Mutating an antibody Fv against a phage tail protein

The target was a phage tail protein from Enterobacterales, possibly a single domain of it: MANFGIQTWSASRTPNNTGLVRILILGSVYLSKDQVSGAWSYAVPSGYKVAAMQSPVMGAELSSARRKITTTTTGVSLSNAGSDYSTGTFTAAEGWLIVYLVKQ

The starting Fv, numbered sequentially along each chain, was: VH: EVQLVQSGAEVKKPGSSVKVSCKASGGNFRLSAISWVRQAPGQGLEWMGVIFILLDVTNYAQKFQGRVTITADESTSTAYMELSSLRSEDTAVYYCARSTFSRTYFDSWGQGTLVTVSS VL: NFMLTQPHSVSESPGKTVTISCTRSSGNIALADVQWYQQRPGSAPTTVIYENNKRPSGVPDRFSGSIDSSSNSASLTISGLKTEDEADYYCQSITDTGKNFVFGGGTKLTVL

Computed backbone of the complex, before any changes:
């Protein structure tokens, strides 16, 4: 697991009535093409929850595998989506899983 | 490399309060989470709470909610734990322990502070 | 709210292998990282395994960690036991909300 720790630009952009969304990036995790498993957990400050999104690399090869990205209260997990095309499922493309905190 | 140095041992009477300090050096204090963990004589480790320095947010174990207060002073790179309404059962070594913000493990421990509660 | 249960004590001879278990009473141990700490008498704990199976720099590779989802447990395995391994060992995880840390009860390892 690749962890970059806290992304300081998010902290330095704490709004003074600007309306900026308060997110704190915990790090990014590299995902291999076809990867359909993994779990990452974090200590969570009160009033926050974990969220995640994937950012496929430019030119990512097509993949026939599909992954489900599930956020839990403490972290993020991947599972094999198979033929599930519902919300939260994706092509298992090479790229980055971006994990962050969102204020509730 | 983060080093944590705690204040000295204390002897307290039941019903009083104790405040233990934990001074950090090295690393980035603002990007730390400082937990407090106690160990009664002959017993195991018991987590009490954590402060996430950057956000100035605390999480407390339910057992200590209402009796423990964890604070930090960024200007001195020092975290504090105050435990009130002391009882003899609070006699323990109190450790501070550091993690990088949001990591689930401790990478540095203070030397421990013995707090003895006796009449 | 859950407990992490460890055997109270284990013993084994130098050169042998020991495994210390850490069983989670409810929830899924595989969804939260498990750490292992070593504590020698009179000293603060030190990390020997983090994030289930990783070793900090300076911890010998004879220390290993694993997760068994079917028994809802984690294990610390120490091979090639040395007398300096005699210590108390604690597992640690986080709650399902990620807000609290939980320690196991501790295991005293005696190297005979």
């Amino acid at each position: 697991m690749a962890n970059f720790g806290i992304q300081t630009w998010s902290a330095s952009r704490t709004p003074n009535n600007t309306g900026l969304v308060r997110i704190l990036i915990l790090g990014s995790v590299y995902l291999s093409k076809d990867q359909v498993s993994g779990a990452w957990s974090y200590a969570v400050p009160s009033g926050y929850k974990v969220a995640a999104m994937q950012s496929p690399v430019m030119g990512a090869e097509l993949s026939s595998a599909r992954r489900k990205i599930t956020t839990t209260t403490t972290g993020v997990s991947l599972s094999n989506a198979g033929s599930d095309y519902s919300t939260g499922t994706f092509t298992a493309a090479e790229g980055w899983l971006i994990v962050y905190l969102v204020k509730q | 490399e983060v080093q944590l140095v705690q204040s000295g041992a204390e002897v307290k009477k039941p019903g009083s309060s104790v405040k233990v300090s934990c001074k950090a050096s090295g690393g980035n204090f603002r990007l730390s989470a400082i937990s407090w963990v106690r160990q009664a004589p002959g017993q195991g480790l018991e987590w009490m709470g954590v402060i996430f320095i950057l956000l100035d947010v605390t999480n407390y174990a339910q057992k200590f909610q209402g009796r423990v207060t964890i604070t930090a002073d960024e200007s001195t790179s020092t975290a504090y734990m105050e435990l009130s309404s002391l009882r003899s059962e609070d006699t323990a070594v109190y450790y501070c322990a550091r993690s990088t913000f949001s990591r689930t493990y401790f990478d540095s421990w203070g030397q421990g502070t013995l707090v003895t509660v006796s009449s | 709210n859950f407990m992490l249960t460890q055997p109270h004590s284990v013993s084994e001879s130098p050169g042998k292998t020991v495994t210390i278990s850490c069983t989670r009473s409810s929830g899924n141990i595989a969804l939260a990282d498990v750490q292992w700490y070593q504590q020698r008498p009179g000293s603060a704990p030190t990390t020997v395994i983090y994030e289930n199976n990783k070793r900090p720099s300076g911890v010998p590779d004879r220390f290993s960690g694993s997760i068994d989802s079917s028994s809802n447990s984690a294990s610390l395995t120490i091979s090639g036991l040395k007398t300096e391994d005699e210590a108390d060992y604690y597992c640690q995880s986080i709650t399902d909300t990620g807000k609290n840390f939980v320690f196991g009860g501790g295991t005293k390892l005696t190297v005979l």

Nothing was measured in a lab: every structure was computed, and every effect was judged from a prediction model's assessment of the interface.

Round 1 paired heavy S102V with light K99Y and ranked far lower than the starting design, the initial reference. Heavy Ser102, in CDR-H3, had rested against target Leu26 and shared a backbone hydrogen bond with target Ala43, while light Lys99, in CDR-L3, lay against target Ser46. The variant could not be placed reliably. A branched valine may have crowded the backbone pairing, but the two mutations were not separated.

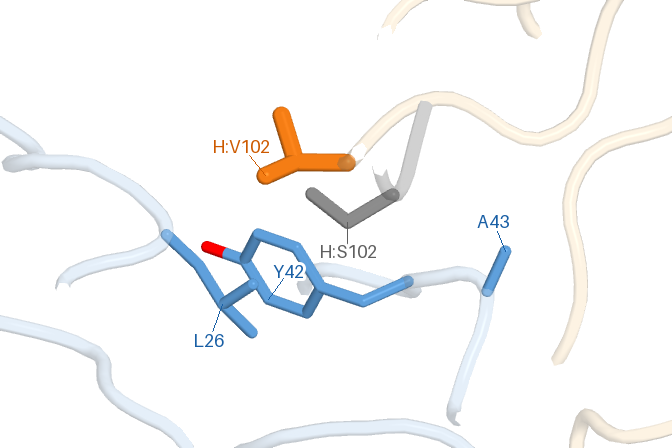
Heavy S102V near target Leu26, Tyr42 and Ala43, with the old side chain gray, the new one orange and target residues blue. These views use one predicted model apiece and draw its polar contacts as dashes; the text counts only contacts that most of the models share.

Round 2 tried heavy S102E alone, and predicted binding was greatly reduced. Again no trustworthy complex emerged. Glutamate is longer than serine and charged, so it probably fitted poorly where the loop approached target Ala43 and the nonpolar Leu26.

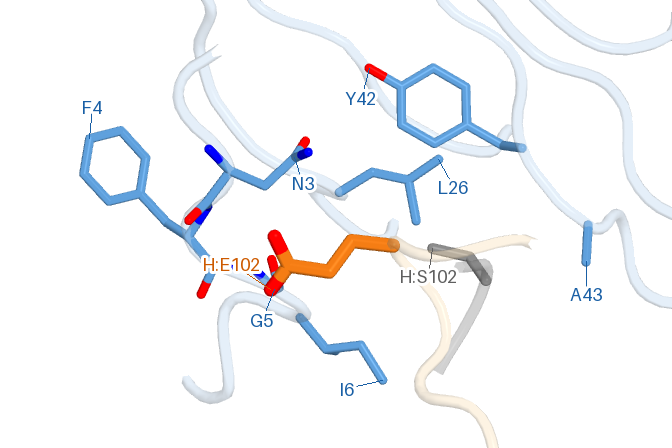
Heavy S102E laid onto the earlier design's pose, near target Ile6, Leu26, Tyr42 and Ala43.

In round 3, heavy N59R with light L31M scored far below the reference. Heavy Asn59, in CDR-H2, had hydrogen bonded to the backbone of target Val44 and Ser46 and to the Ser46 side chain, while touching Pro45. Light Leu31, in CDR-L1, had only grazed target Ser41 and Thr74. The variant's placement was uncertain, but losing that compact amide seemed the likelier cause.

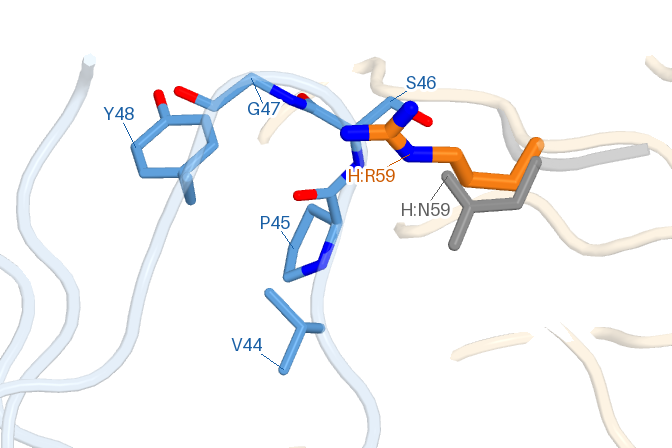
Heavy N59R laid onto the earlier design's pose, beside target Val44 through Tyr48.

Round 4 combined heavy L54T with light A32S and left predicted binding essentially unchanged, so neither was kept. Heavy Leu54, in CDR-H2, had leaned on target Ile6, whereas threonine found no lasting partner. Light residue 32 brushed target Ser41 as either alanine or serine. The leucine's hydrophobic contact therefore appeared dispensable.

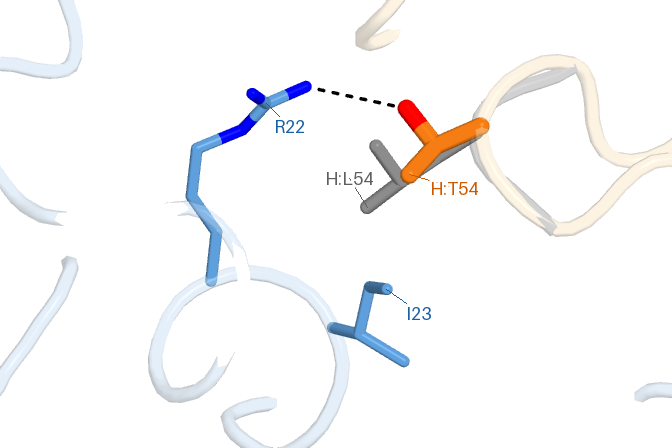
Heavy L54T near target Arg22 and Ile23, with the old binder laid onto the new pose.

Heavy T104S, in round 5, ranked level with the reference and was not kept. Removing threonine's methyl group from this CDR-H3 position ended its packing against target Tyr42, and light Asp33 lost a hydrogen bond to target Ser41. Neither contact seemed essential.

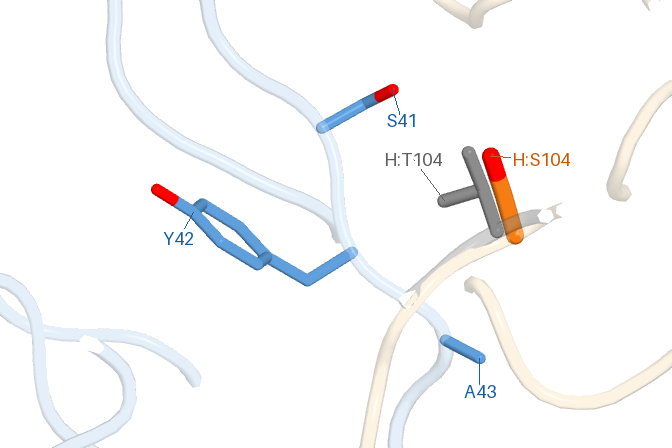
Heavy T104S beside target Ser41, Tyr42 and Ala43.

Round 6 introduced heavy R103Y and light A30V, and the variant was expected to be a much weaker binder. Heavy Arg103 had only skimmed target Asn3 and Ala43, and light Ala30 had no consistent contact. With no dependable model of the new complex, these sparse contacts did not explain the drop.

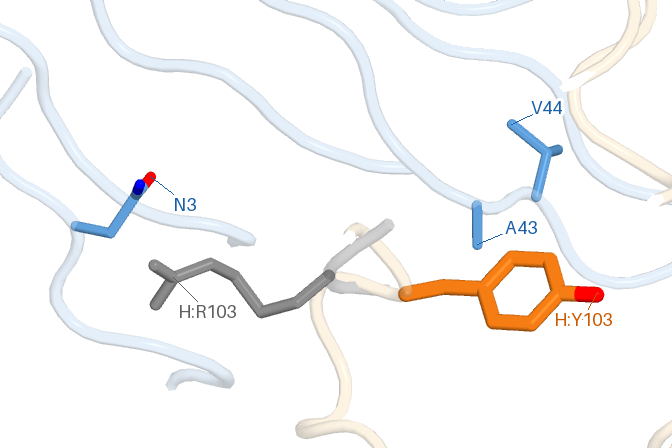
Heavy R103Y laid onto the earlier design's pose, near target Asn3, Ala43 and Val44.

Round 7 tried heavy S102G, which ranked higher and became the reference. Glycine gave up serine's contact with target Leu26 but kept the backbone bond to target Ala43, and neighboring heavy Arg103 gained a hydrogen bond to the Leu26 backbone. Together with the valine and glutamate results, this suggested a tight spot, where having no side chain let the loop settle more comfortably.

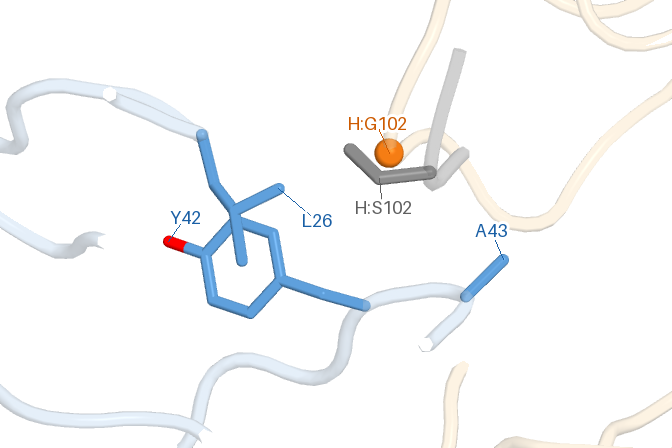
Heavy S102G beside target Leu26, Tyr42 and Ala43.

In round 8, heavy L31N with light K99R improved predicted binding, and both were carried forward. Heavy Leu31, in CDR-H1, had no stable contact by this stage, and asparagine merely grazed target Gly5. Light Arg99 retained lysine's contact with target Ser46, added one with Val44 and hydrogen bonded to the Tyr48 backbone. Arginine's broad guanidinium group is well suited to donating bonds to backbone carbonyls, making it the more plausible contributor, although it was not tested alone.

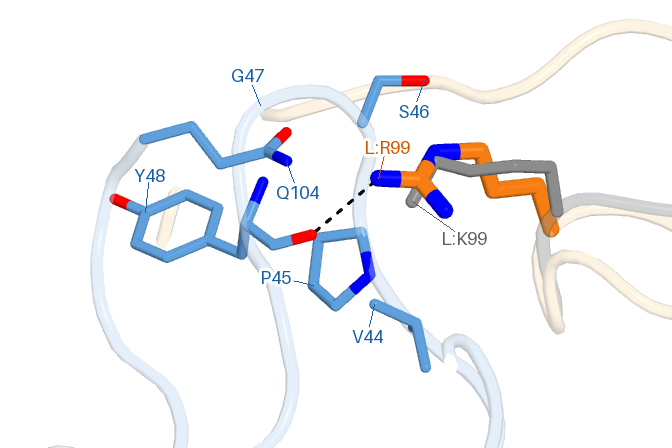
Light K99R beside target Val44 through Tyr48 and Gln104.

Round 9 paired heavy L54D with light T95D; the variant scored above the reference and replaced it. Heavy Leu54, which now lay against target Gln7, gave way to an aspartate in faint contact with target Arg22. Light residue 95 remained at the fringe of target Thr74, but adjacent light Ile94 began packing against that threonine. Attraction to the positive arginine or better seating of CDR-L3 could each have helped.

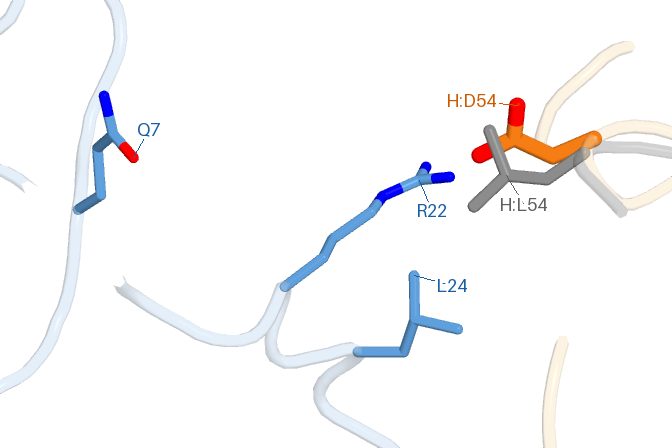
Heavy L54D near target Gln7, Arg22 and Leu24.

Heavy L55F and heavy T104S came together in round 10 and ranked far lower. Heavy Leu55 had nestled among target Leu24, Pro45 and Tyr48; phenylalanine kept these partners and also reached target Leu101. Heavy Ser104 lost the packing on target Tyr42 and only brushed Ser41. Since T104S alone had been neutral, albeit in an earlier reference, suspicion fell on the aromatic ring, which may have been too bulky for this hydrophobic patch despite its added contact.

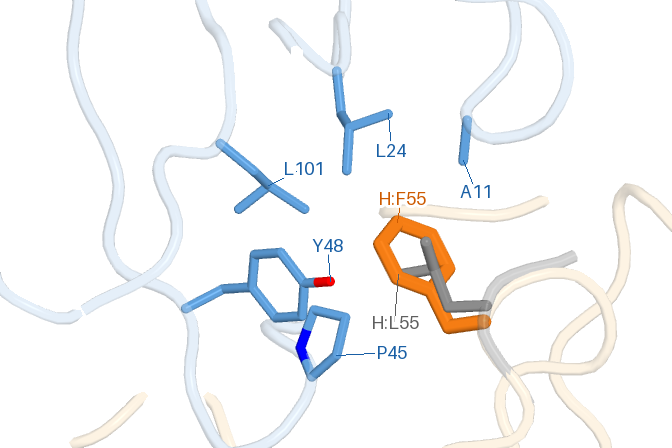
Heavy L55F among target Leu24, Pro45, Tyr48 and Leu101.

Round 11 brought heavy F52V and heavy R103I, and predicted binding was sharply reduced. The ring of heavy Phe52 had spanned target Ala43, Val44 and Pro45, whereas valine reached only Pro45. Heavy residue 103 stayed marginal. Heavy Asn59 also lost its hydrogen bonds to target Val44 and Ser46, and new packing elsewhere on target Ala43 and Pro45 did not compensate. The ring may have both covered this loop and positioned Asn59, though the isoleucine could have shared the blame.

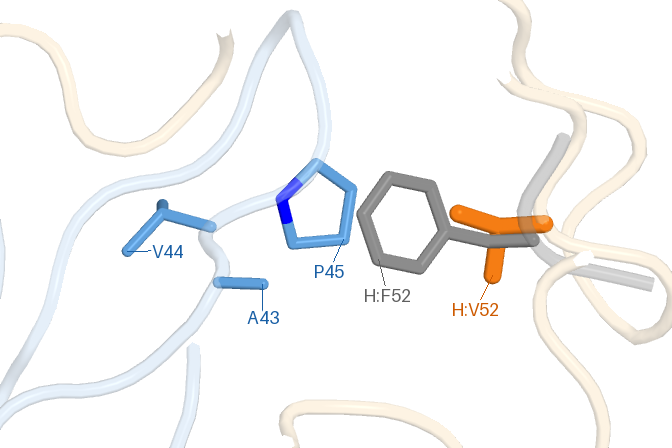
Heavy F52V beside target Ala43, Val44 and Pro45.

With heavy R103N and light G98I, round 12 scored below the reference. Heavy Asn103, like the arginine, only skimmed target Ala43. Light Gly98 had made a backbone-to-backbone hydrogen bond with target Val44, but isoleucine held no regular contact. Light Asp96 lost its backbone bond to target Thr73 and replaced light Ile94 against Thr74, while light Arg99 picked up target Val44. A bulky, branched residue in place of glycine plausibly shifted CDR-L3, though neither mutation was isolated.

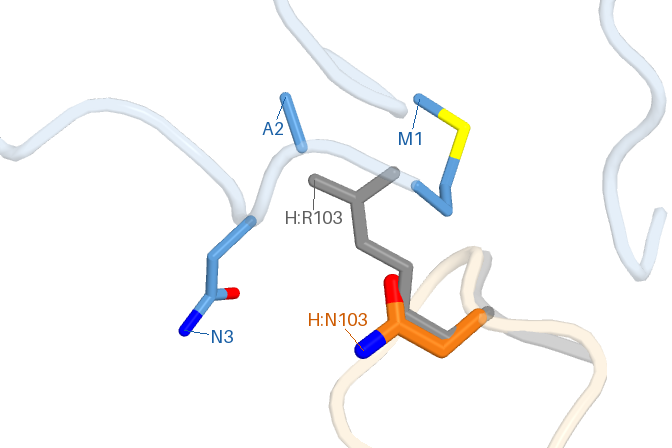
Heavy R103N near target Met1, Ala2 and Asn3, with the old binder laid onto the new pose.

Round 13 tested heavy N59I alone, giving what was expected to be a much weaker binder. The model found no convincing arrangement for the complex. Isoleucine is close to asparagine in size, but its side chain cannot hydrogen bond to target Val44 or Ser46. This agreed with round 3 and suggested that the position needed a side chain both short and polar.

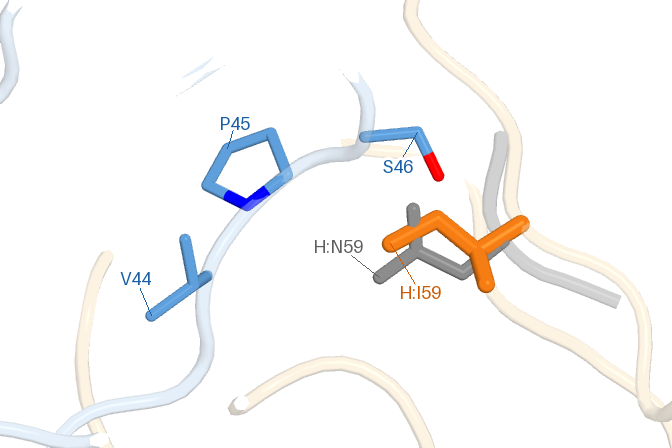
Heavy N59I laid onto the earlier design's pose, beside target Val44, Pro45 and Ser46.

Round 14 combined heavy G102S with light R99Y and ranked far lower. Serine regained its contact with target Leu26 and kept the Ala43 backbone bond. Tyrosine still lay against target Ser46 but lacked arginine's bond to the Tyr48 backbone, and heavy Asn59 lost its bond to the Ser46 side chain. Undoing round 7 probably cost something, and tyrosine may have added to the loss.

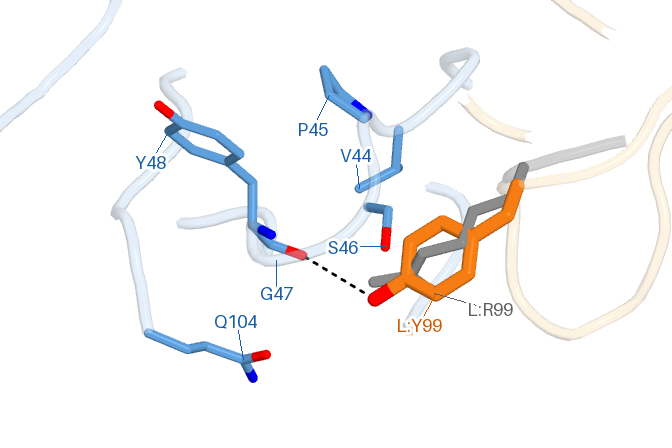
Light R99Y beside target Val44 through Tyr48 and Gln104.

In round 15, light A30G left predicted binding about the same and was not adopted. Both alanine and glycine made only glancing contact with target Ala39, so this CDR-L1 methyl group apparently contributed little.

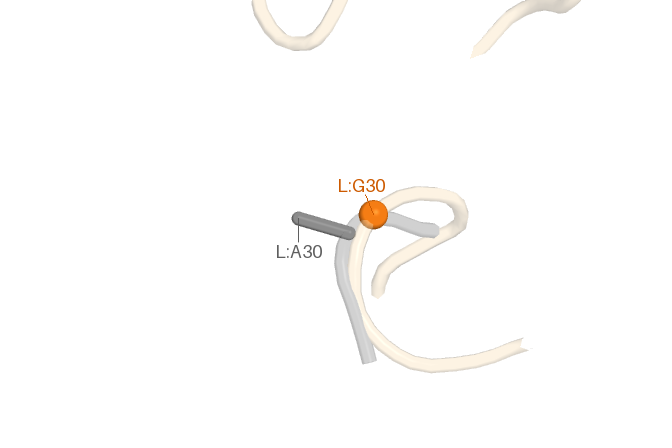
Light A30G, with no target residue close enough to be drawn.

The best design was the one from round 9, carrying heavy L31N, L54D and S102G with light T95D and K99R. It ranked far higher than the start, and its interface was predicted with moderate confidence.

Its sequence was: VH: EVQLVQSGAEVKKPGSSVKVSCKASGGNFRNSAISWVRQAPGQGLEWMGVIFIDLDVTNYAQKFQGRVTITADESTSTAYMELSSLRSEDTAVYYCARSTFGRTYFDSWGQGTLVTVSS VL: NFMLTQPHSVSESPGKTVTISCTRSSGNIALADVQWYQQRPGSAPTTVIYENNKRPSGVPDRFSGSIDSSSNSASLTISGLKTEDEADYYCQSIDDTGRNFVFGGGTKLTVL

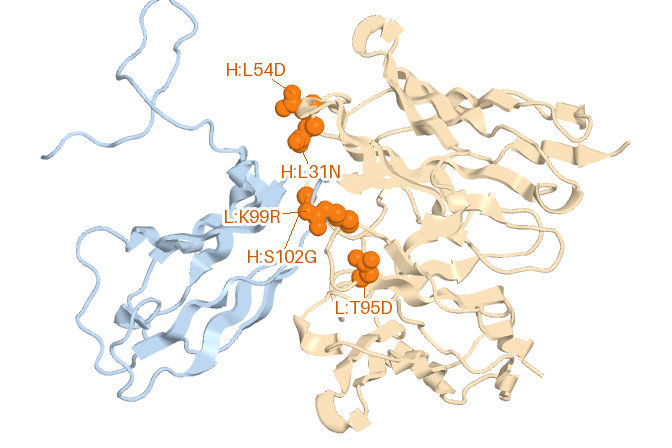
The whole final complex, with the target pale blue, the binder pale orange and side chains that differ from the start as orange spheres.

Overall, the predictions favored a binder that followed the target's Ser41 to Tyr48 stretch closely and hydrogen bonded to its backbone. That meant glycine at heavy 102 and probably light 98, facing target Ala43 and Val44, a short amide at heavy 59, and probably arginine at light 99. Around these bonds, the preferred packing came from an aromatic ring at heavy 52 and a medium-sized aliphatic side chain at heavy 55, both inferred from paired mutations. Heavy Phe101 on target Leu26 and Leu101, and light Phe101 on target Ala43, added hydrophobic contact but were never varied.

At the edges, the predictions favored aspartates at heavy 54 and light 95 as a pair, and tolerated smaller residues at heavy 104 or light 30 as single changes. They disfavored larger side chains at the two glycines, loss of the heavy 59 amide, a smaller heavy 52, a larger heavy 55 and tyrosine at light 99. Every variant replacing heavy Arg103 also ranked lower, though always alongside another mutation, so arginine remained the safer choice there.